The target is a possible Fe-S protein from Actinomycetes.

Target sequence: MPPSMKSRTVVARVDELPPGSMTVVPVGKFGVGVYNIDGTYSAIANYCPHRGGPMCVGQLTGETTAGAAPYSQVFSRQNEFIKCPWHGWEFELASGQAAAANVRVRTYEVVVEDGDVILLGA

Starting antibody Fv: VH: QVQLVQSGAEVKKPGSSVKVSCKASGGTSTRALISWVRQAPGQGLEYLGYIFPAFDFPNYNEKFKGRVTITADKSTSTAYMELSSLRSEDTAVYYCARFVFYFLRGSEDVIVWGQGTMVTVSS VL: DVVMTQSPLSLPVTLGQPASISCRSSQSLLTSSGDNYLNWFQQRPGQSPRRLIYKASNRASGVPDRFSGSGSGTDFTLKISRVEAEDVGVYYCMQNYDGLWTFGQGTKLEIK

Backbone model:
Amino acid sequence: MPPSMKSRTVVARVDELPPGSMTVVPVGKFGVGVYNIDGTYSAIANYCPHRGGPMCVGQLTGETTAGAAPYSQVFSRQNEFIKCPWHGWEFELASGQAAAANVRVRTYEVVVEDGDVILLGA
Amino acid sequence: QVQLVQSGAEVKKPGSSVKVSCKASGGTSTRALISWVRQAPGQGLEYLGYIFPAFDFPNYNEKFKGRVTITADKSTSTAYMELSSLRSEDTAVYYCARFVFYFLRGSEDVIVWGQGTMVTVSS
Amino acid sequence: DVVMTQSPLSLPVTLGQPASISCRSSQSLLTSSGDNYLNWFQQRPGQSPRRLIYKASNRASGVPDRFSGSGSGTDFTLKISRVEAEDVGVYYCMQNYDGLWTFGQGTKLEIK
Repeated sequence: MPPSMKSRTVVARVDELPPGSMTVVPVGKFGVGVYNIDGTYSAIANYCPHRGGPMCVGQLTGETTAGAAPYSQVFSRQNEFIKCPWHGWEFELASGQAAAANVRVRTYEVVVEDGDVILLGA
Repeated sequence: QVQLVQSGAEVKKPGSSVKVSCKASGGTSTRALISWVRQAPGQGLEYLGYIFPAFDFPNYNEKFKGRVTITADKSTSTAYMELSSLRSEDTAVYYCARFVFYFLRGSEDVIVWGQGTMVTVSS
Repeated sequence: DVVMTQSPLSLPVTLGQPASISCRSSQSLLTSSGDNYLNWFQQRPGQSPRRLIYKASNRASGVPDRFSGSGSGTDFTLKISRVEAEDVGVYYCMQNYDGLWTFGQGTKLEIK
């Protein structure tokens, strides 16, 4: 199928999905979460590959890494990860990559046309 | 300020079905889950299952072996629980509960319970 | 299939004295992010349940500070530092770790 034949779903008007917000679009069996983070749109499947949890009702979070001192930790990249509400698995929002496992959740392209936020290929 | 209002008490014969409604007033959220819990007289709480109304995404306690169906009507903000092939041991108060997942890290998820619906199964 | 086991099932308490309720899960409720998906509910006579504690140790909004929760993994405790007459009712632990909720059997708290 040519790219112009991908499914197209109007998500919202641009001003209805401002930076720092998200919505879940009821497409497919489980839905797709569409996020606006600092003006960048991301779309990720509402299905945690661990045990099928509703990924997109989870909290946005960051990552914790080892700090410079022994037994210390550093928290960074807030709003770049989503935490599945069932078992706490964390996935990078932009890529769908799990933080602690070699598994990836499907992501989708989002475009803006004539002031509409459009979800493609869902 | 969300309130859950459930349908009234029901008396049913063995082998029939019952459908209990749970209407949410005062707010909507795509992040809300509606759970169903029952309590037989003098007994503890027993979970039946849930639905995410925004996704039409139900899940059920396996114990009920396909006797329970949970649905939602977003246009009326109402969830439903239907239990079929009723038996006397299904006599219970049936509760709905609305669980709202908050977006912000560290925020408290909110739970609100309906008033309960007495279902009596007797010949 | 997570089994939640409460102890004791009946708890007579003298007014003003402390009370403690234990809950054990058949499998760990600790997530990879460090949260324990364990809740405590209170059900007063004739009323719907009310959540007291979420994520093992966090008091829900509007719950008096005499209620506290502790524990991690498989073993959890609800404590009431000074029992009041309004605390009469049944207390349930509940897990929401594995998608579907499971309640403990309940602990009936009575003033003796």

All structures and binding changes here are computed by a model that judges predicted interfaces; none is measured.

The first design makes the mutation H:F101->Y (H: and L: mark the antibody's heavy and light chains, target residues have no prefix, and each chain is numbered sequentially). This CDR-H3 phenylalanine rests against V57 and P85. The design comes out behind in the prediction. The tyrosine cannot be placed reliably, but its hydroxyl may be unwelcome between these nonpolar partners.

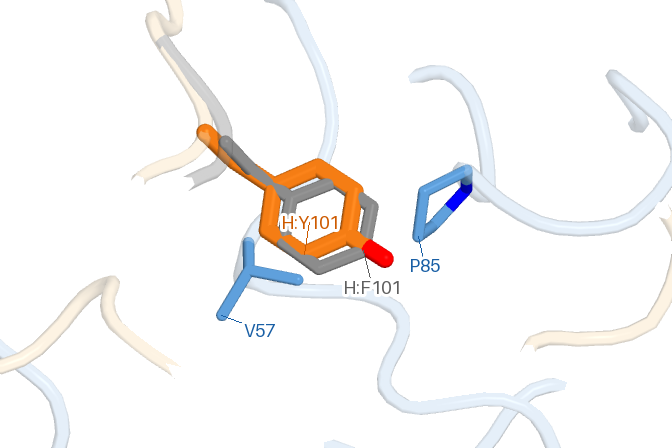
H:F101->Y beside V57 and P85, with the old side chain gray, the new one orange and target residues blue. Only one of the repeated predictions is pictured each time, with dashes for its possible hydrogen bonds; the text counts only contacts that most of the models share.

L:Y97->R replaces a CDR-L3 tyrosine that lies against H87. The calculation disfavors it. The pose is uncertain, though a flexible, charged arginine is plausibly a poorer partner for histidine than a flat ring.

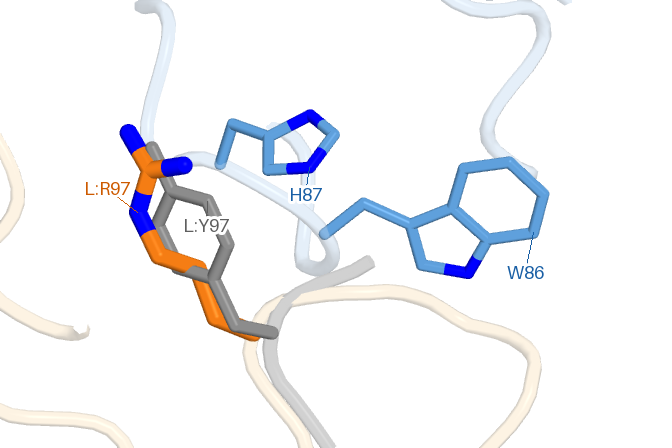
L:Y97->R laid onto the parent's pose, near W86 and H87.

H:F101->W + L:D98->L enlarges the ring beside V57 and P85 and removes a CDR-L3 aspartate that forms a salt bridge with R51 and a hydrogen bond with H87. The modelled interaction gets weaker. No dependable structure emerges. Leucine can make neither polar bond and tryptophan may be too bulky, so either could be responsible.

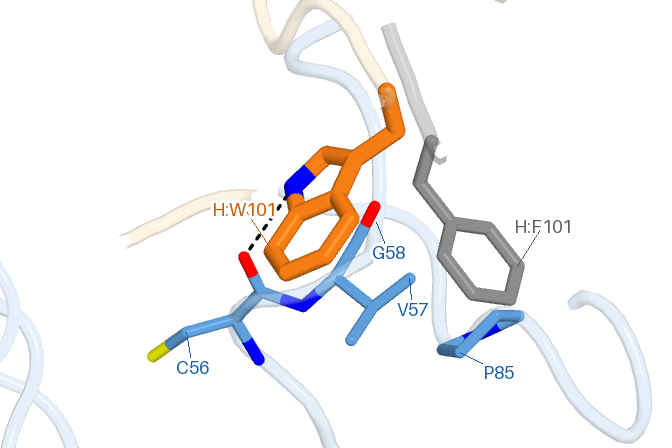
H:F101->W with C56, V57, G58 and P85.

H:F103->H + L:Y97->S changes the CDR-H3 ring touching M22 and L60 along with the tyrosine against H87. This pair is inferior by the score. Its geometry is unresolved, but both replacements offer less hydrophobic surface, a possible cost at either site.

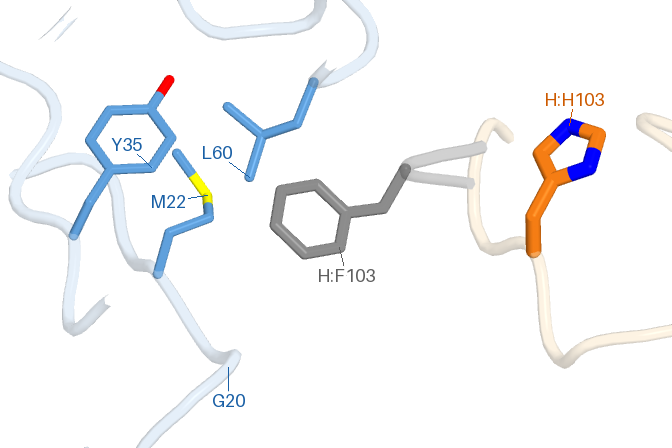
H:F103->H laid onto the parent's pose, among G20, M22, Y35 and L60.

In H:T30->S + H:N59->D, the CDR-H1 threonine only grazes V57, and the CDR-H2 asparagine has no lasting target contact. The modelled interaction gets much stronger, and this design becomes the parent sequence. H:S30 sits against V24 and hydrogen bonds to its backbone, while H:D59 still has no steady partner. H:R31 gains contact with M22, H:F55 with P54 and H:F103 with G20, although H:L104 loses its backbone bond to Q59 and L:Y37 leaves W86. Dropping the threonine methyl may let the loop approach the V24 strand, but neither mutation is tested alone.

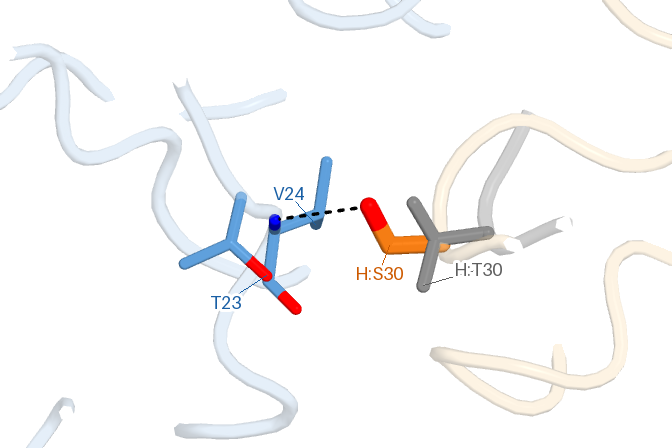
H:T30->S next to T23 and V24.

H:F52->D + L:G99->L alters a CDR-H2 ring that contacts P54, V57 and W86, and a CDR-L3 glycine at the edge of W86. The design falls far behind in the prediction. With no trustworthy pose, the reasons are tentative: aspartate brings a charge to a hydrophobic patch, and leucine may not fit where glycine did.

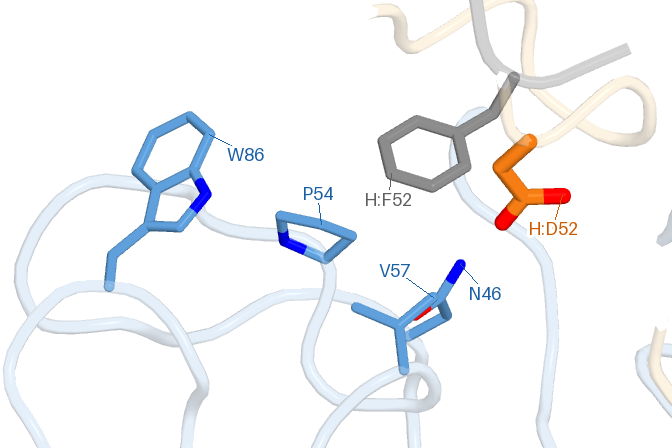
H:F52->D with N46, P54, V57 and W86.

H:L33->S shortens a CDR-H1 leucine that only brushes W86. It is strongly disfavored by the calculation. Serine makes no stable contact, and H:S30 loses both its packing and its hydrogen bond at V24. New contacts from H:F55 to N46, H:L104 to Q59 and H:R105 to T61 do not compensate. The leucine may support the shape of its loop, which would make it important despite its slight contact.

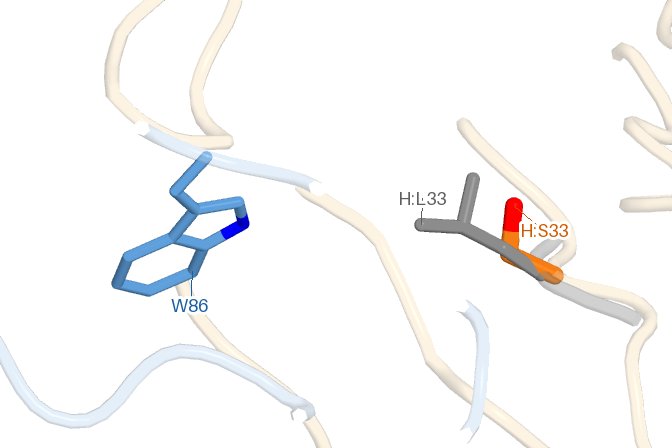
H:L33->S near W86.

H:F52->L puts a smaller hydrophobic residue in place of the ring against P54, V57 and W86. By the score, it is far inferior to the parent sequence. Leucine retains only P54. Neighbors pick up contacts with W86 and N46, but the H:S30 bond to V24 disappears, as do the contacts of H:R31 with M22 and H:F55 with P54. Hydrophobicity alone seems insufficient here, and the breadth of the ring probably matters.

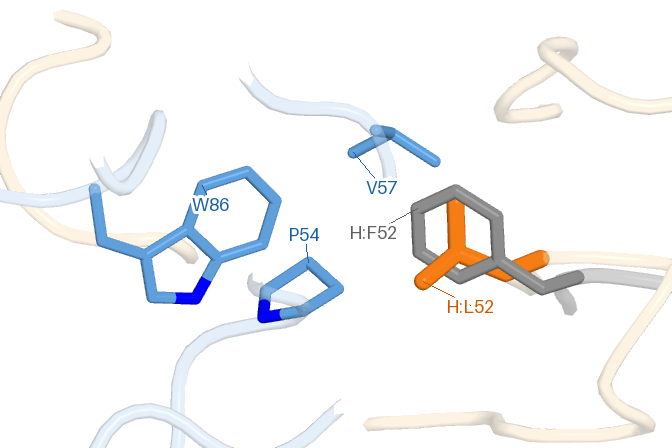
H:F52->L with P54, V57 and W86.

L:G99->F adds a ring where glycine has only marginal contact with W86. The modelled interaction becomes much weaker. The new side chain has no reliable placement. Since the design with leucine here also fares badly, the site may lack room, or the loop may need glycine's backbone freedom.

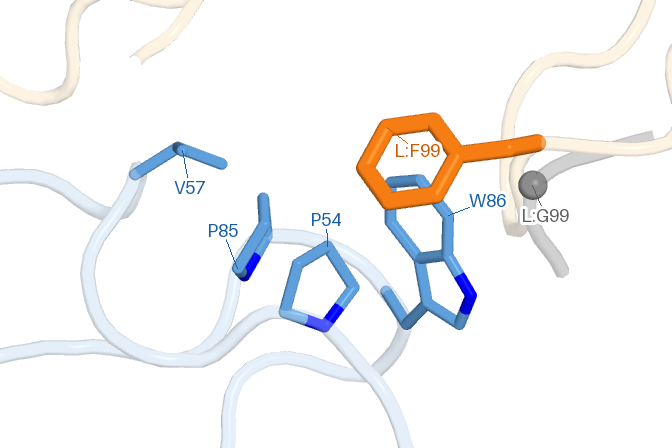
L:G99->F laid onto the parent's pose, near P54, V57, P85 and W86.

Next comes H:F55->I + H:F103->N. H:F55, in CDR-H2, covers V24, P54 and V57. H:F103 lies among G20, S21, M22, Y35, I37 and L60, and shares a backbone hydrogen bond with L60. The calculation disfavors the pair. Isoleucine contacts P26 and F30 instead, and asparagine finds no steady partner. H:F52 also loses W86, and L:S33 loses K83. Vacating hydrophobic surface is the likely cost, though it cannot be divided between the mutations.

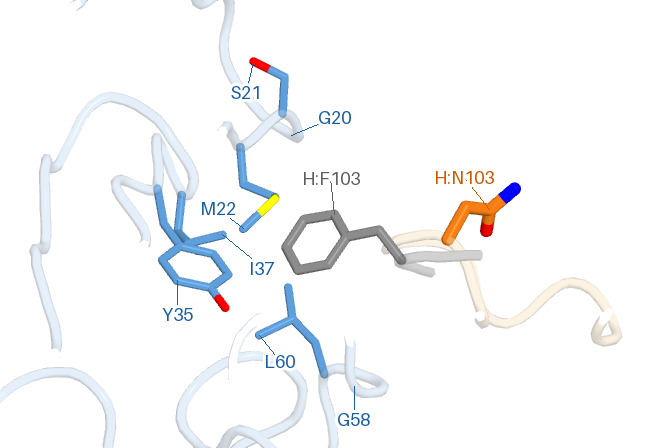
H:F103->N with G20, S21, M22, Y35, I37 and L60.

H:F103->V changes only the ring in that site around M22, Y35 and L60. The prediction puts it far behind. Although the pose is unsettled, short, branched valine probably cannot span the site. The histidine and asparagine designs are also consistent with a need for a large nonpolar ring.

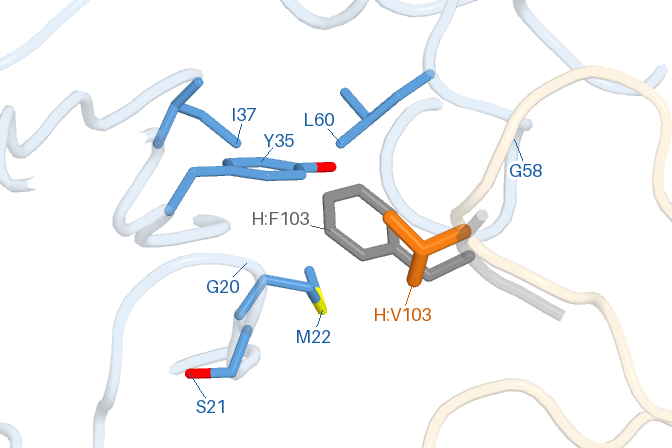
H:F103->V among G20, S21, M22, Y35, I37 and L60.

H:F57->V + H:F101->I replaces a CDR-H2 ring touching F30 and the CDR-H3 ring now touching V57, P85 and W86. The result is much inferior by the score. Valine merely skims W86, and isoleucine contacts Q59. The backbones of H:Y102 and H:L104 gain bonds to Q59, while H:S30 loses V24 and H:F55 loses P54. This suggests that the interface shifts when both rings are removed.

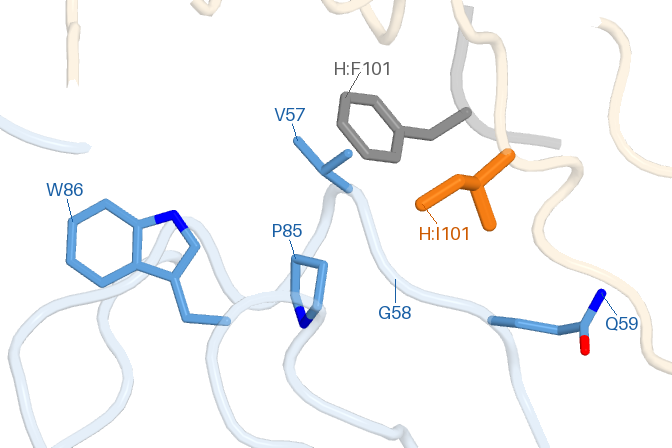
H:F101->I with V57, G58, Q59, P85 and W86.

L:Y37->A trims a CDR-L1 tyrosine that leans on P85 and hydrogen bonds to its backbone. The modelled interaction weakens. Alanine keeps no regular contact, presumably because it lacks both the reach and the hydroxyl. Elsewhere, H:F57 loses F30 and H:F103 loses Y35.

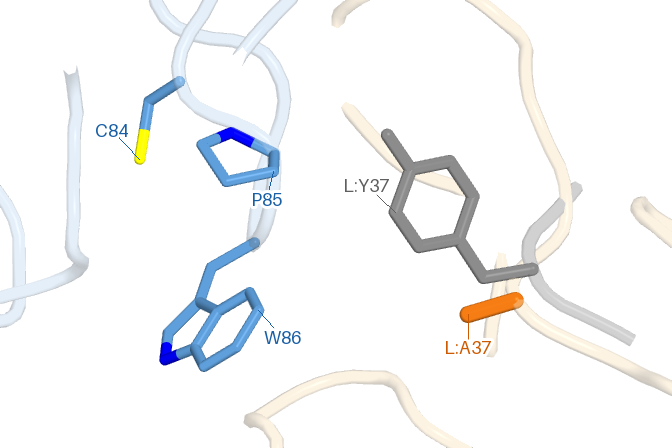
L:Y37->A beside C84, P85 and W86.

L:Y37->D exchanges the same partner of P85 for an acid. The calculation heavily disfavors it. Aspartate also fails to hold the target. H:R105 gains T61 and Q78, but the H:S30 bond to V24 and the L:S33 contact with K83 are lost. The penalty may exceed alanine's because a carboxylate is costly to shield from water and cannot donate a hydrogen bond to the P85 carbonyl.

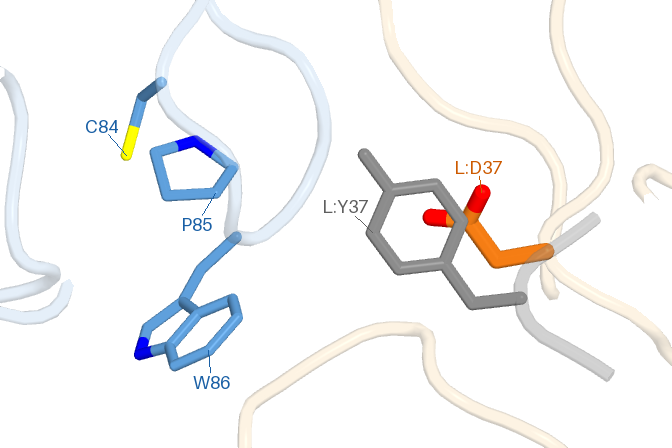
L:Y37->D beside C84, P85 and W86.

H:Y102->P replaces a CDR-H3 tyrosine that hardly reaches Q59. This design comes out ahead in the prediction and becomes the parent sequence. Proline nestles against Q59, and H:L104 regains its backbone bond to that residue. H:S30 adds packing and a hydrogen bond with T23, while H:F103 gives up G20. Proline restricts the backbone and may hold the loop in a shape that suits the Q59 strand.

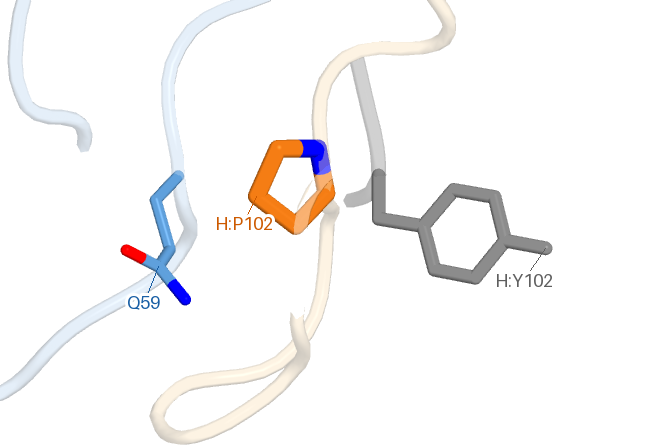
H:Y102->P next to Q59.

H:F55->W enlarges the ring lying over V24, P54 and V57. It is superior by the score and is carried forward. Tryptophan keeps those partners and adds P26 and F30, while H:F57 gains K29. The indole appears broad enough to cover both the surface that phenylalanine touches and the one that isoleucine reaches.

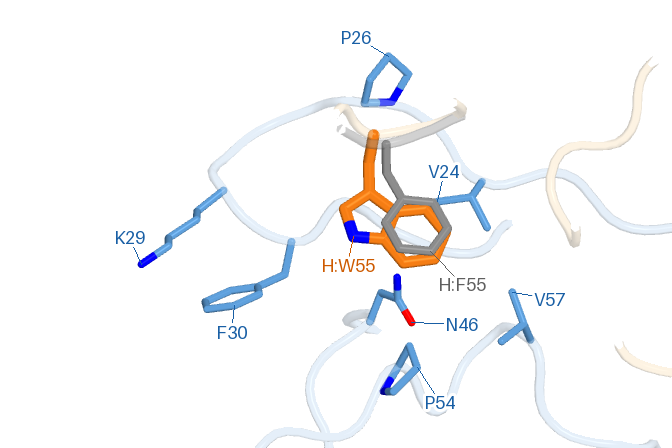
H:F55->W with V24, P26, K29, F30, N46, P54 and V57.

The best design of the series carries H:T30->S + H:N59->D + H:Y102->P + H:F55->W. It comes out far ahead of the start in the prediction, with a confidently modelled interface.

Final sequence: VH: QVQLVQSGAEVKKPGSSVKVSCKASGGTSSRALISWVRQAPGQGLEYLGYIFPAWDFPDYNEKFKGRVTITADKSTSTAYMELSSLRSEDTAVYYCARFVFPFLRGSEDVIVWGQGTMVTVSS VL: DVVMTQSPLSLPVTLGQPASISCRSSQSLLTSSGDNYLNWFQQRPGQSPRRLIYKASNRASGVPDRFSGSGSGTDFTLKISRVEAEDVGVYYCMQNYDGLWTFGQGTKLEIK

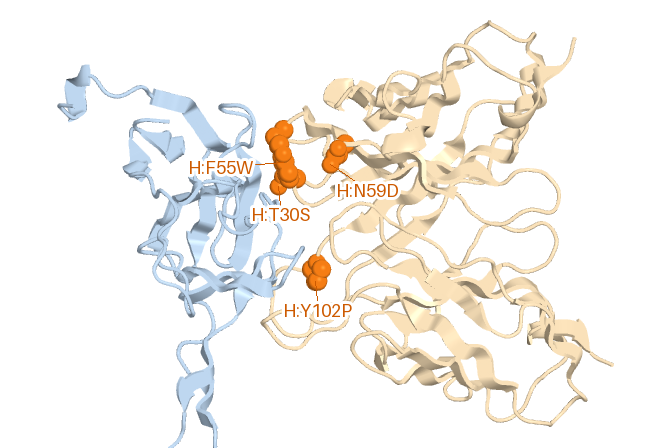
The whole final complex, with the target pale blue, the binder pale orange and side chains that differ from the start as orange spheres.

Against this target, the predictions favor aromatic heavy-chain residues on the hydrophobic surfaces: H:F52 and H:F101 around V57 and W86, H:F103 between M22 and L60, and the larger H:W55 reaching from V57 to F30, beside H:F57. They also favor compact residues along the target's strands, with H:P102 at Q59 and H:S30 bonding to V24, although the serine is judged only together with H:D59.

Polar contacts complete the modelled interface. L:Y37 supplies both a ring and a hydrogen bond at P85, and L:Y97 lies against H87. H:R31 bonds to the backbone from C56 to G58, and the acids L:D35 and L:D98 pair with K83 and R51, though none of these three is varied alone. The predictions argue against shrinking the contact rings, enlarging H:F101, placing charge at L:Y37 or L:Y97, adding bulk at L:G99, or making H:L33 small and polar.